Mutating a minibinder against a Hahella DUF1566 protein

The starting design is an 82-residue minibinder that lays its fourth helix across loops and strands of its target, a DUF1566 domain-containing protein from an unclassified Hahella.

Target: MLFNVNKLLFLLAFSLASGAVAAQEACSSEVTPTSQFVLKGAEAYDTKTGLIWSRCSMGLTWREGSGCVGKVKISTLEGARHFAQLQGHGWRIPTIEELYSLVRKGCSEPAINAEVFPDVQDLGEGSPYWSETQVEEVPILYYFVDFMTGDIDGHTARFPLALRLVREKDTLEN

Starting design: MKDYEIDIDKLKEIIKKLGIDNAEDLLEFIENYPKPTNKSEKKKAKEEADKVLSKFYEKYNSRESMLIYKLLKDLLHEKIFI

In silico complex, binder last:
């Protein structure tokens, strides 16, 4: 069962006794709205963070007019690193903070802007995506985001997860 | 540093340092678990693993013990499916 990302929600519920209005965040299209992104083919430029995201998860290929086609692939972290290396051009595995910035807080199934990232789907037990960030207390674990729930959790690097690549804007892109 | 090829003695040291008494028993169970060879055996193994892990989970609620639980859960899953 998922570890205690739910403890944050539980602590917010405890705040009801102290704060009176620690209401659960409602799902809103105002969180990570489509207008925050500049879409260009297979890429989404996030104007809030300055990051460029691949709109296609690993295993999918961009086809003009059809979007991302194929099957989402899951891989170990080592396989994800190899995939990122093969793409080149500054494409990399995101940090947990970068990956979490895509989450639509209060939304689920999916907890992400599906107009920008329509390829996120239930892969059997959620939609977990790799980050490169280790869990400090137990560094054998790496953080991931489950885009069905918006939750952060950790897995060992041999566990197979999905991947969404990120890059910084090229210095030659004016 | 290889994420799956862990020094078991070092993991036991971490578990003892965190005060998670029955985690060593669960680690021994994982180490000795026979790898299933077909879809039916994998399904049964997953059901057994879920039962064993839920008993472990019910005993611990600190952040550190839950991180070790997650690690052990992943190691057992890897044994069964990878």
């Amino acid at each position: 069962m998922l570890f205690n990302v739910n403890k944050l929600l539980f602590l917010l519920a405890f705040s009801l006794a102290s704060g009176a209005v620690a209401a659960q965040e409602a799902c809103s299209s105002e969180v990570t709205p489509t207008s925050q992104f500049v879409l260009k083919g297979a890429e989404a430029y996030d104007t809030k963070t300055g990051l460029i995201w691949s709109r296609c998860s690993m295993g999918l290929t961009w086809r003009e007019g059809s979007g991302c086609v194929g099957k989402v692939k899951i891989s170990t972290l080592e396989g994800a690193r190899h995939f990122a290396q093969l793409q080149g051009h500054g494409w990399r595995i995101p940090t947990i903070e970068e990956l979490y910035s895509l989450v639509r807080k209060g939304c689920s199934e999916p907890a992400i802007n599906a107009e920008v990232f329509p390829d996120v789907q239930d892969l059997g037990e959620g939609s977990p995506y790799w980050s490169e960030t280790q869990v400090e207390e137990v560094p054998i674990l790496y953080y991931f985001v489950d885009f069905m729930t918006g939750d952060i959790d950790g897995h060992t690097a041999r566990f197979p997860l999905a991947l969404r690549l990120v890059r910084e804007k090229d210095t030659l892109e004016n | 540093m290889k994420d799956y090829e862990i020094d078991i003695d070092k993991l036991k040291e971490i578990i003892k340092k965190l005060g998670i008494d029955n985690a060593e028993d669960l680690l021994e169970f994982i180490e000795n678990y026979p790898k299933p060879t077909n879809k039916s055996e994998k399904k049964k193994a997953k059901e057994e693993a879920d039962k064993v892990l839920s008993k472990f989970y019910e005993k611990y609620n600190s952040r550190e013990s839950m991180l070790i639980y997650k690690l052990l859960k992943d190691l057992l899953h890897e044994k069964i499916f990878i």

Residues below belong to the binder unless marked as the target's. Leu67, Ile68 and Leu71 cover a hydrophobic patch formed by target Val135, Val138, Ile140 and Leu141. Arg63 and Lys70 form salt bridges with target Glu137 and Asp153, respectively, while Asp74 hydrogen-bonds to target His155 and Thr156.

Each step mutates the incumbent, the best design so far. All structures and binding effects here are computed, and none has been checked by experiment.

Problem: What happens with Arg63 to Phe, Ile68 to Trp and Asp74 to Asn?

Solution: The variant is predicted to bind far more weakly, and it cannot be placed reliably. Phenylalanine cannot reproduce arginine's bonds to target Glu137 and Tyr143, but any of the three mutations could be responsible.

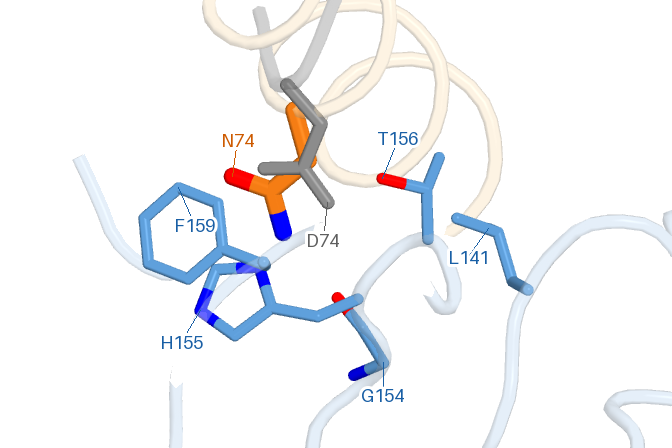
Asp74 to Asn, laid onto the earlier pose near target His155 and Thr156, with the old side chain gray, the new orange and target residues blue. Each close-up shows one of several predicted models, with close polar atoms joined by dashes; the text follows the consensus of the predictions, so the two can differ.

Problem: How do Met66 to Lys, Leu72 to Phe and His77 to Trp fare?

Solution: This design is predicted to bind more tightly and becomes the incumbent. Histidine touched target Phe159, and the larger tryptophan also reaches target Pro160. That may help, though the pose shifts too, and positions 66 and 72 could contribute without steady target contacts.

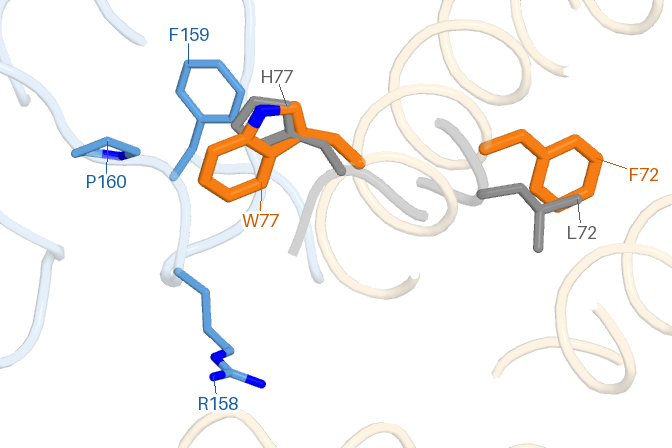
His77 to Trp and Leu72 to Phe, with target Arg158, Phe159 and Pro160.

Problem: What does Lys10 to Glu do?

Solution: Predicted binding is about the same, so the incumbent stays. Neither side chain at this first-helix position holds a contact with the target.

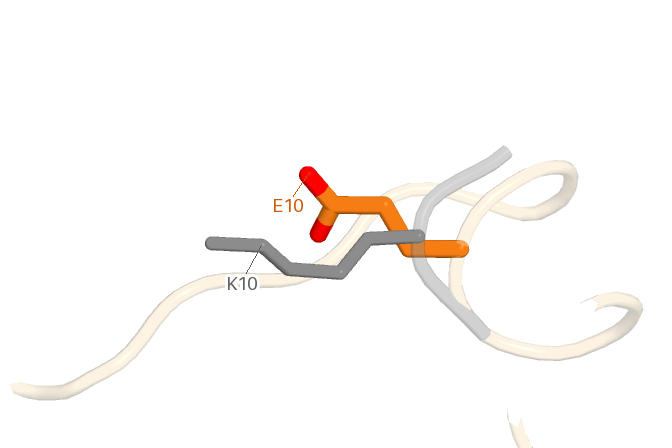
Lys10 to Glu, with no target residue near enough to draw.

Problem: What follows from Lys70 to Gln?

Solution: The mutation is computed to be roughly neutral and is not kept. In a shifted pose, a hydrogen bond to target His155 and packing against target Gly154 replace the salt bridge to target Asp153, perhaps an even trade.

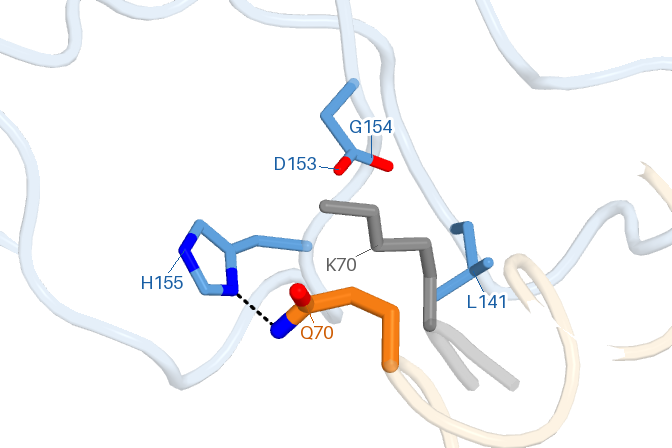
Lys70 to Gln, with target Asp153, Gly154 and His155.

Problem: What about Leu18 to Arg, Tyr57 to Leu and Ile82 to Trp?

Solution: Together they are computed to be strongly unfavorable. Arg18 gains a hydrogen bond to the backbone of target Glu137, position 57 still lacks a steady contact, and position 82 stays against target Arg158. The cost may lie elsewhere, as Ile14 leaves target Val138 and Asp74 loses a hydrogen bond to target Thr156.

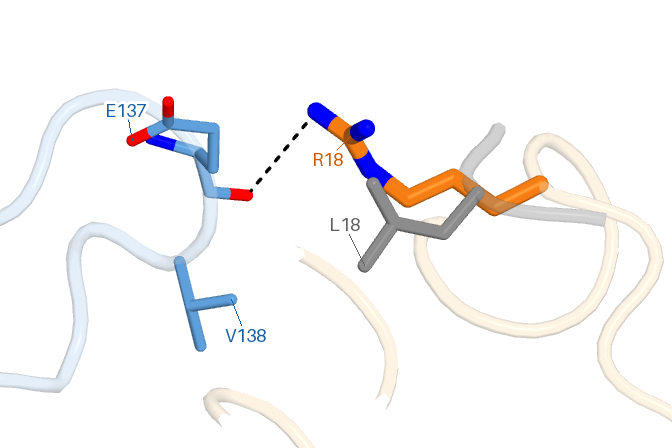
Leu18 to Arg, with target Glu137 and Val138.

Problem: What comes of Tyr4 to Trp, Leu18 to Ile, Ile68 to Val and Asp74 to Glu?

Solution: The variant is predicted to bind much more weakly, with no dependable pose. Lengthening Asp74 might disturb its hydrogen bonds, but this step cannot separate the four mutations.

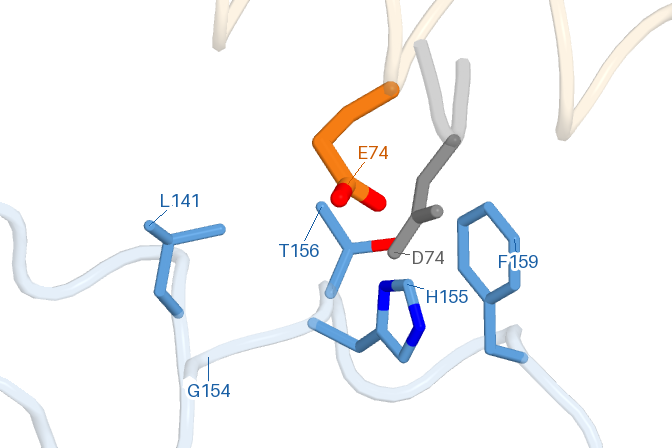
Asp74 to Glu, with target His155, Thr156 and Phe159.

Problem: How does Glu78 to Pro fare?

Solution: It is computed to be highly unfavorable and leaves the pose uncertain. The glutamate bonded to target Thr156 and lay against target Arg158. Proline removes that side chain and, lacking a backbone amide hydrogen, may distort the fourth helix.

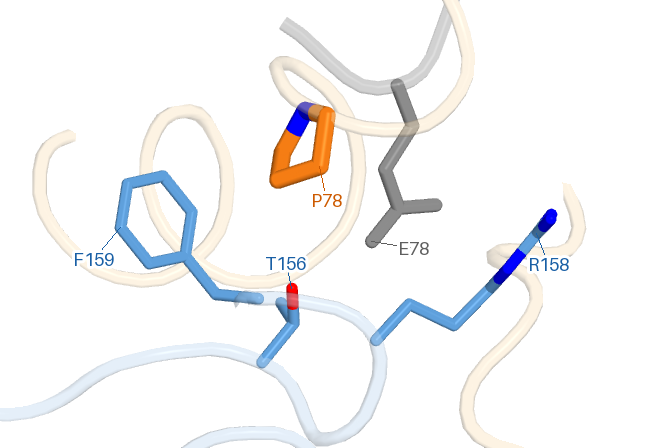
Glu78 to Pro, laid onto the earlier pose near target Thr156 and Arg158.

Problem: What happens with Asp3 to Glu?

Solution: Predicted binding hardly changes, and Asp3 stays. This loop position had no steady contact. Glutamate reaches a salt bridge with target Arg81 but also nears the target's own Glu78, so attraction and repulsion may cancel.

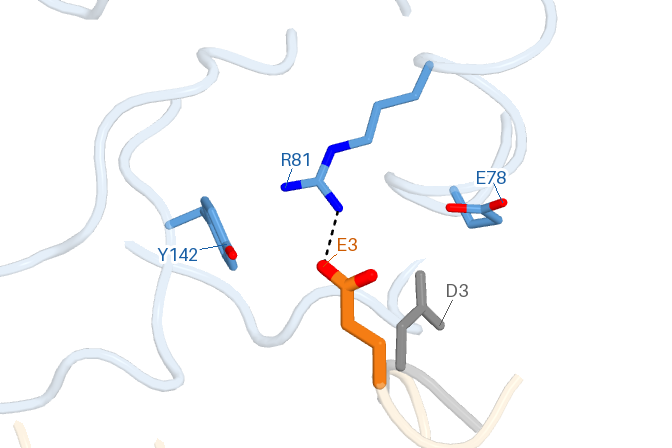
Asp3 to Glu, with target Glu78, Arg81 and Tyr142.

Problem: What do Leu11 to Met, Lys66 to Tyr and Leu67 to Lys do?

Solution: The design is predicted to bind more weakly, despite new bonds from Tyr66 to target Asp153 and from Lys67 to target Glu137. Position 11 stays on target Ile140. Losing leucine's contact with target Val135 may outweigh the gains, and the shifted pose also costs Asp74 a hydrogen bond.

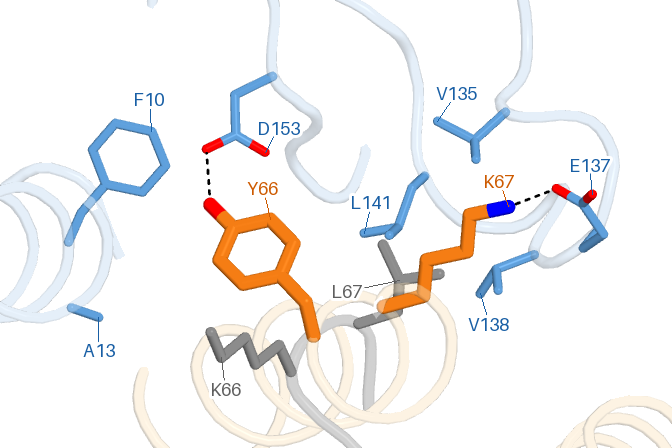
Leu67 to Lys and Lys66 to Tyr, with target Val135, Glu137 and Asp153.

Problem: What about Asp3 to Gly, Tyr4 to Lys, Leu71 to Met and Glu78 to Asn?

Solution: The set is computed to be unfavorable. Position 4 leaves target Arg158, Asn78 only grazes target Thr156 and Arg158, and Met71 trades target Leu141 for Val138. Thinner packing around the arginine is one plausible cause.

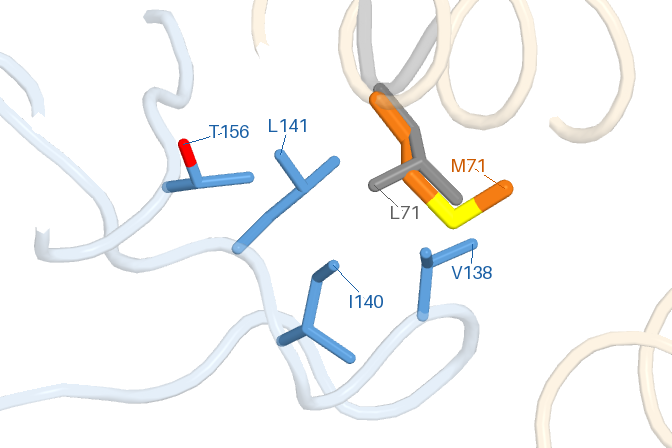
Leu71 to Met, with target Val138, Ile140 and Leu141.

Problem: What does Leu71 to Val do alone?

Solution: The variant is predicted to bind far more tightly and becomes the incumbent. Valine keeps the contacts with target Ile140 and Leu141 and adds target Thr156. The shorter side chain may let the binder sit closer, since Ile6, Ile68 and Lys70 also gain contacts, although Glu78 and Ile82 give some up.

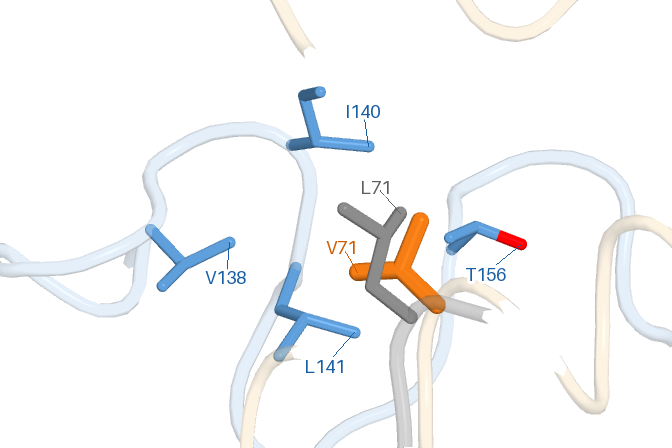
Leu71 to Val, with target Ile140, Leu141 and Thr156.

Problem: How do Ile14 to Leu, Leu18 to Tyr, Lys46 to Phe and Glu47 to Lys fare?

Solution: The combination is computed to be favorable, and all four carry forward. Where Leu18 only brushed the target, Tyr18 hydrogen-bonds to the backbone of target Glu137. Leu14 keeps target Val138 and Ile140 but leaves Pro139. Positions 46 and 47, on the third helix, make no steady contact, and no single mutation can be credited.

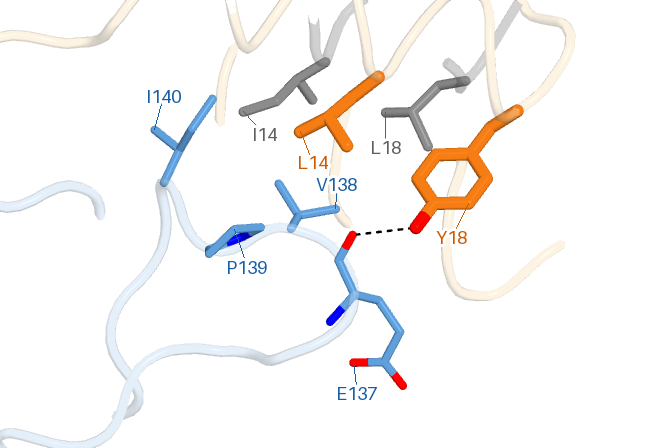
Ile14 to Leu and Leu18 to Tyr, with target Glu137 through Ile140.

Problem: What follows from Asp7 to Ile, Arg63 to Tyr, Lys66 to Trp and Leu67 to Asn?

Solution: This design is predicted to bind far more weakly. Position 63 loses its salt bridge to target Glu137, and Asn67 leaves target Val135 and Glu137. The pose shifts, and Glu5 and Ile6 lose contacts too. These losses probably outweigh Trp66 meeting target Asp153.

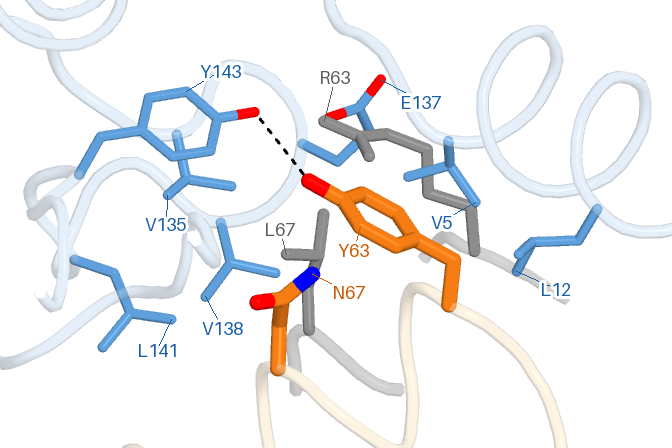
Arg63 to Tyr and Leu67 to Asn, with target Val135, Glu137 and Tyr143.

Problem: What comes of Glu5 to Asp, Leu14 to His and Lys70 to Glu?

Solution: They are computed to be very unfavorable. The shorter Asp5 loses the salt bridge to target Arg158, His14 leaves target Ile140, and Glu70 faces the like charge of target Asp153. Since glutamine was tolerated at position 70, repulsion may matter more there than the missing salt bridge.

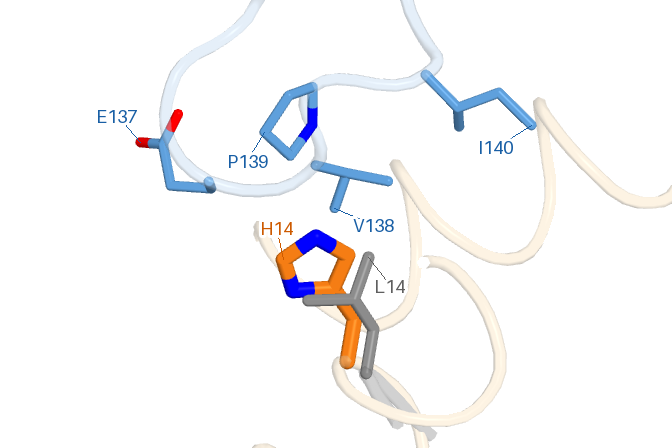
Leu14 to His, with target Val138, Pro139 and Ile140.

Problem: What happens with Asp74 to Gln?

Solution: The variant is predicted to bind much more weakly. Glutamine still touches target Thr156, but the hydrogen bonds to that residue and to target His155 vanish. The site seems to need a short carboxylate, which fits the earlier steps containing asparagine and glutamate here.

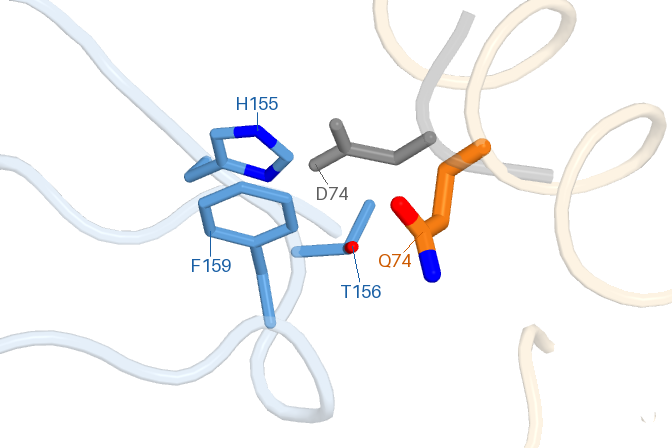
Asp74 to Gln, with target His155, Thr156 and Phe159.

Problem: What about Glu5 to Phe, Ile6 to Leu, Leu11 to Asp and Leu14 to Met?

Solution: The set is computed to be strongly unfavorable. Loop positions 5 and 6 disengage, Met14 leaves target Ile140, and Asp11 puts a charge against that same hydrophobic residue, which is probably costly.

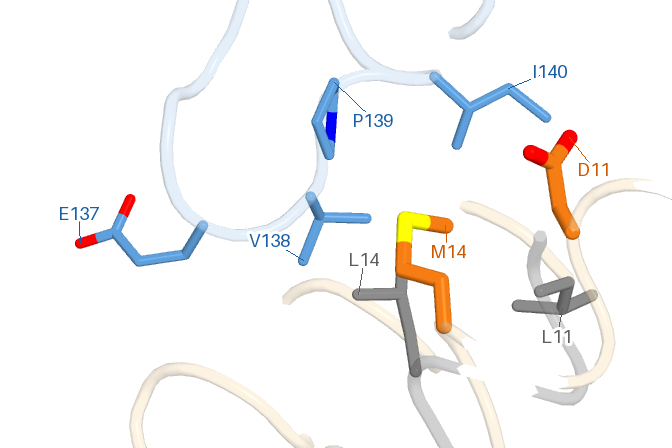
Leu14 to Met and Leu11 to Asp, with target Val138, Pro139 and Ile140.

Problem: How does Ile68 to Tyr fare?

Solution: The variant is predicted to bind far more weakly. Either side chain touches target Val138, but Lys10 and Leu11 now leave target Ile140, and Glu5 loses its salt bridge. The bulky ring may displace the binder's first helix and opening loop.

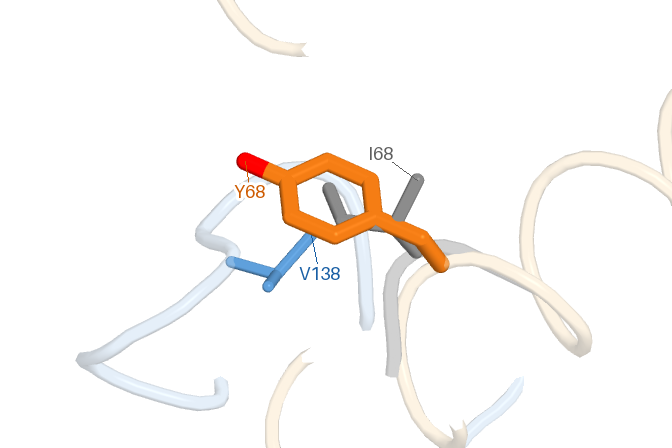
Ile68 to Tyr, with target Val138.

Problem: What do Lys10 to Met, Glu64 to Gln and Ile68 to Ser do?

Solution: They are computed to be highly unfavorable. The original residues touched target Ile140, Glu137 and Val138, respectively. Small, polar serine may leave a packing gap, but without a trustworthy pose the contacts cannot settle the cause.

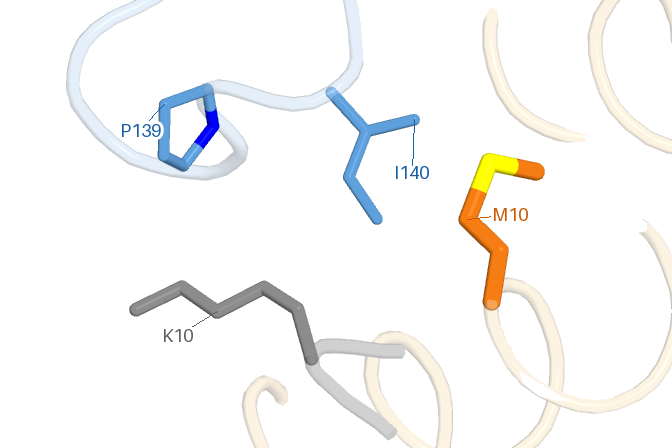
Lys10 to Met, laid onto the earlier pose near target Pro139 and Ile140.

The best design carries Ile14 to Leu, Leu18 to Tyr, Lys46 to Phe, Glu47 to Lys, Met66 to Lys, Leu71 to Val, Leu72 to Phe and His77 to Trp. It is predicted to bind far more tightly than the start, with a confidently modeled interface.

Final design: MKDYEIDIDKLKELIKKYGIDNAEDLLEFIENYPKPTNKSEKKKAFKEADKVLSKFYEKYNSRESKLIYKVFKDLLWEKIFI

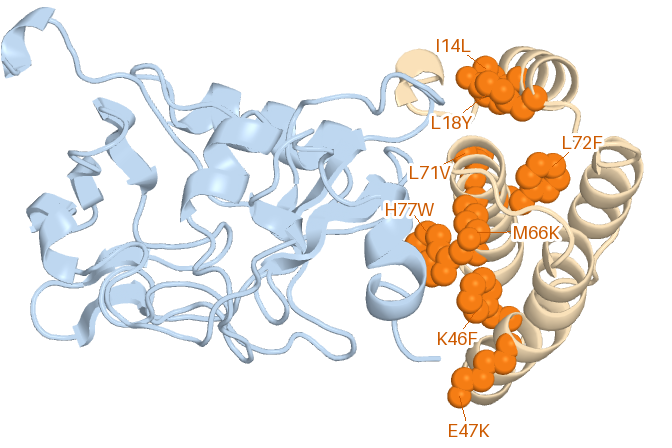
The final complex, with the target pale blue, the binder pale orange and side chains that differ from the start as orange spheres.

The predictions favor a binder that covers the target's hydrophobic loop with aliphatic side chains at positions 6, 11, 14, 67, 68 and 71. Single mutations give the clearest support to compact valine at 71, isoleucine over tyrosine at 68, and aspartate at 74 for bonding to target His155 and Thr156.

Around this core, they favor complementary charges: Arg63 facing target Glu137, and Glu5 and Glu78 facing target Arg158. Position 70 accepts lysine or glutamine. Trp77 against target Phe159 and Pro160, and Tyr18 at the backbone of target Glu137, look useful, though neither was tested alone.

The predictions argue against replacing Asp74, placing a large ring at 68 or putting proline at 78. Less certainly, because the mutations came in groups, they disfavor polar side chains at 11, 14, 67 and 68, and an acid facing target Asp153.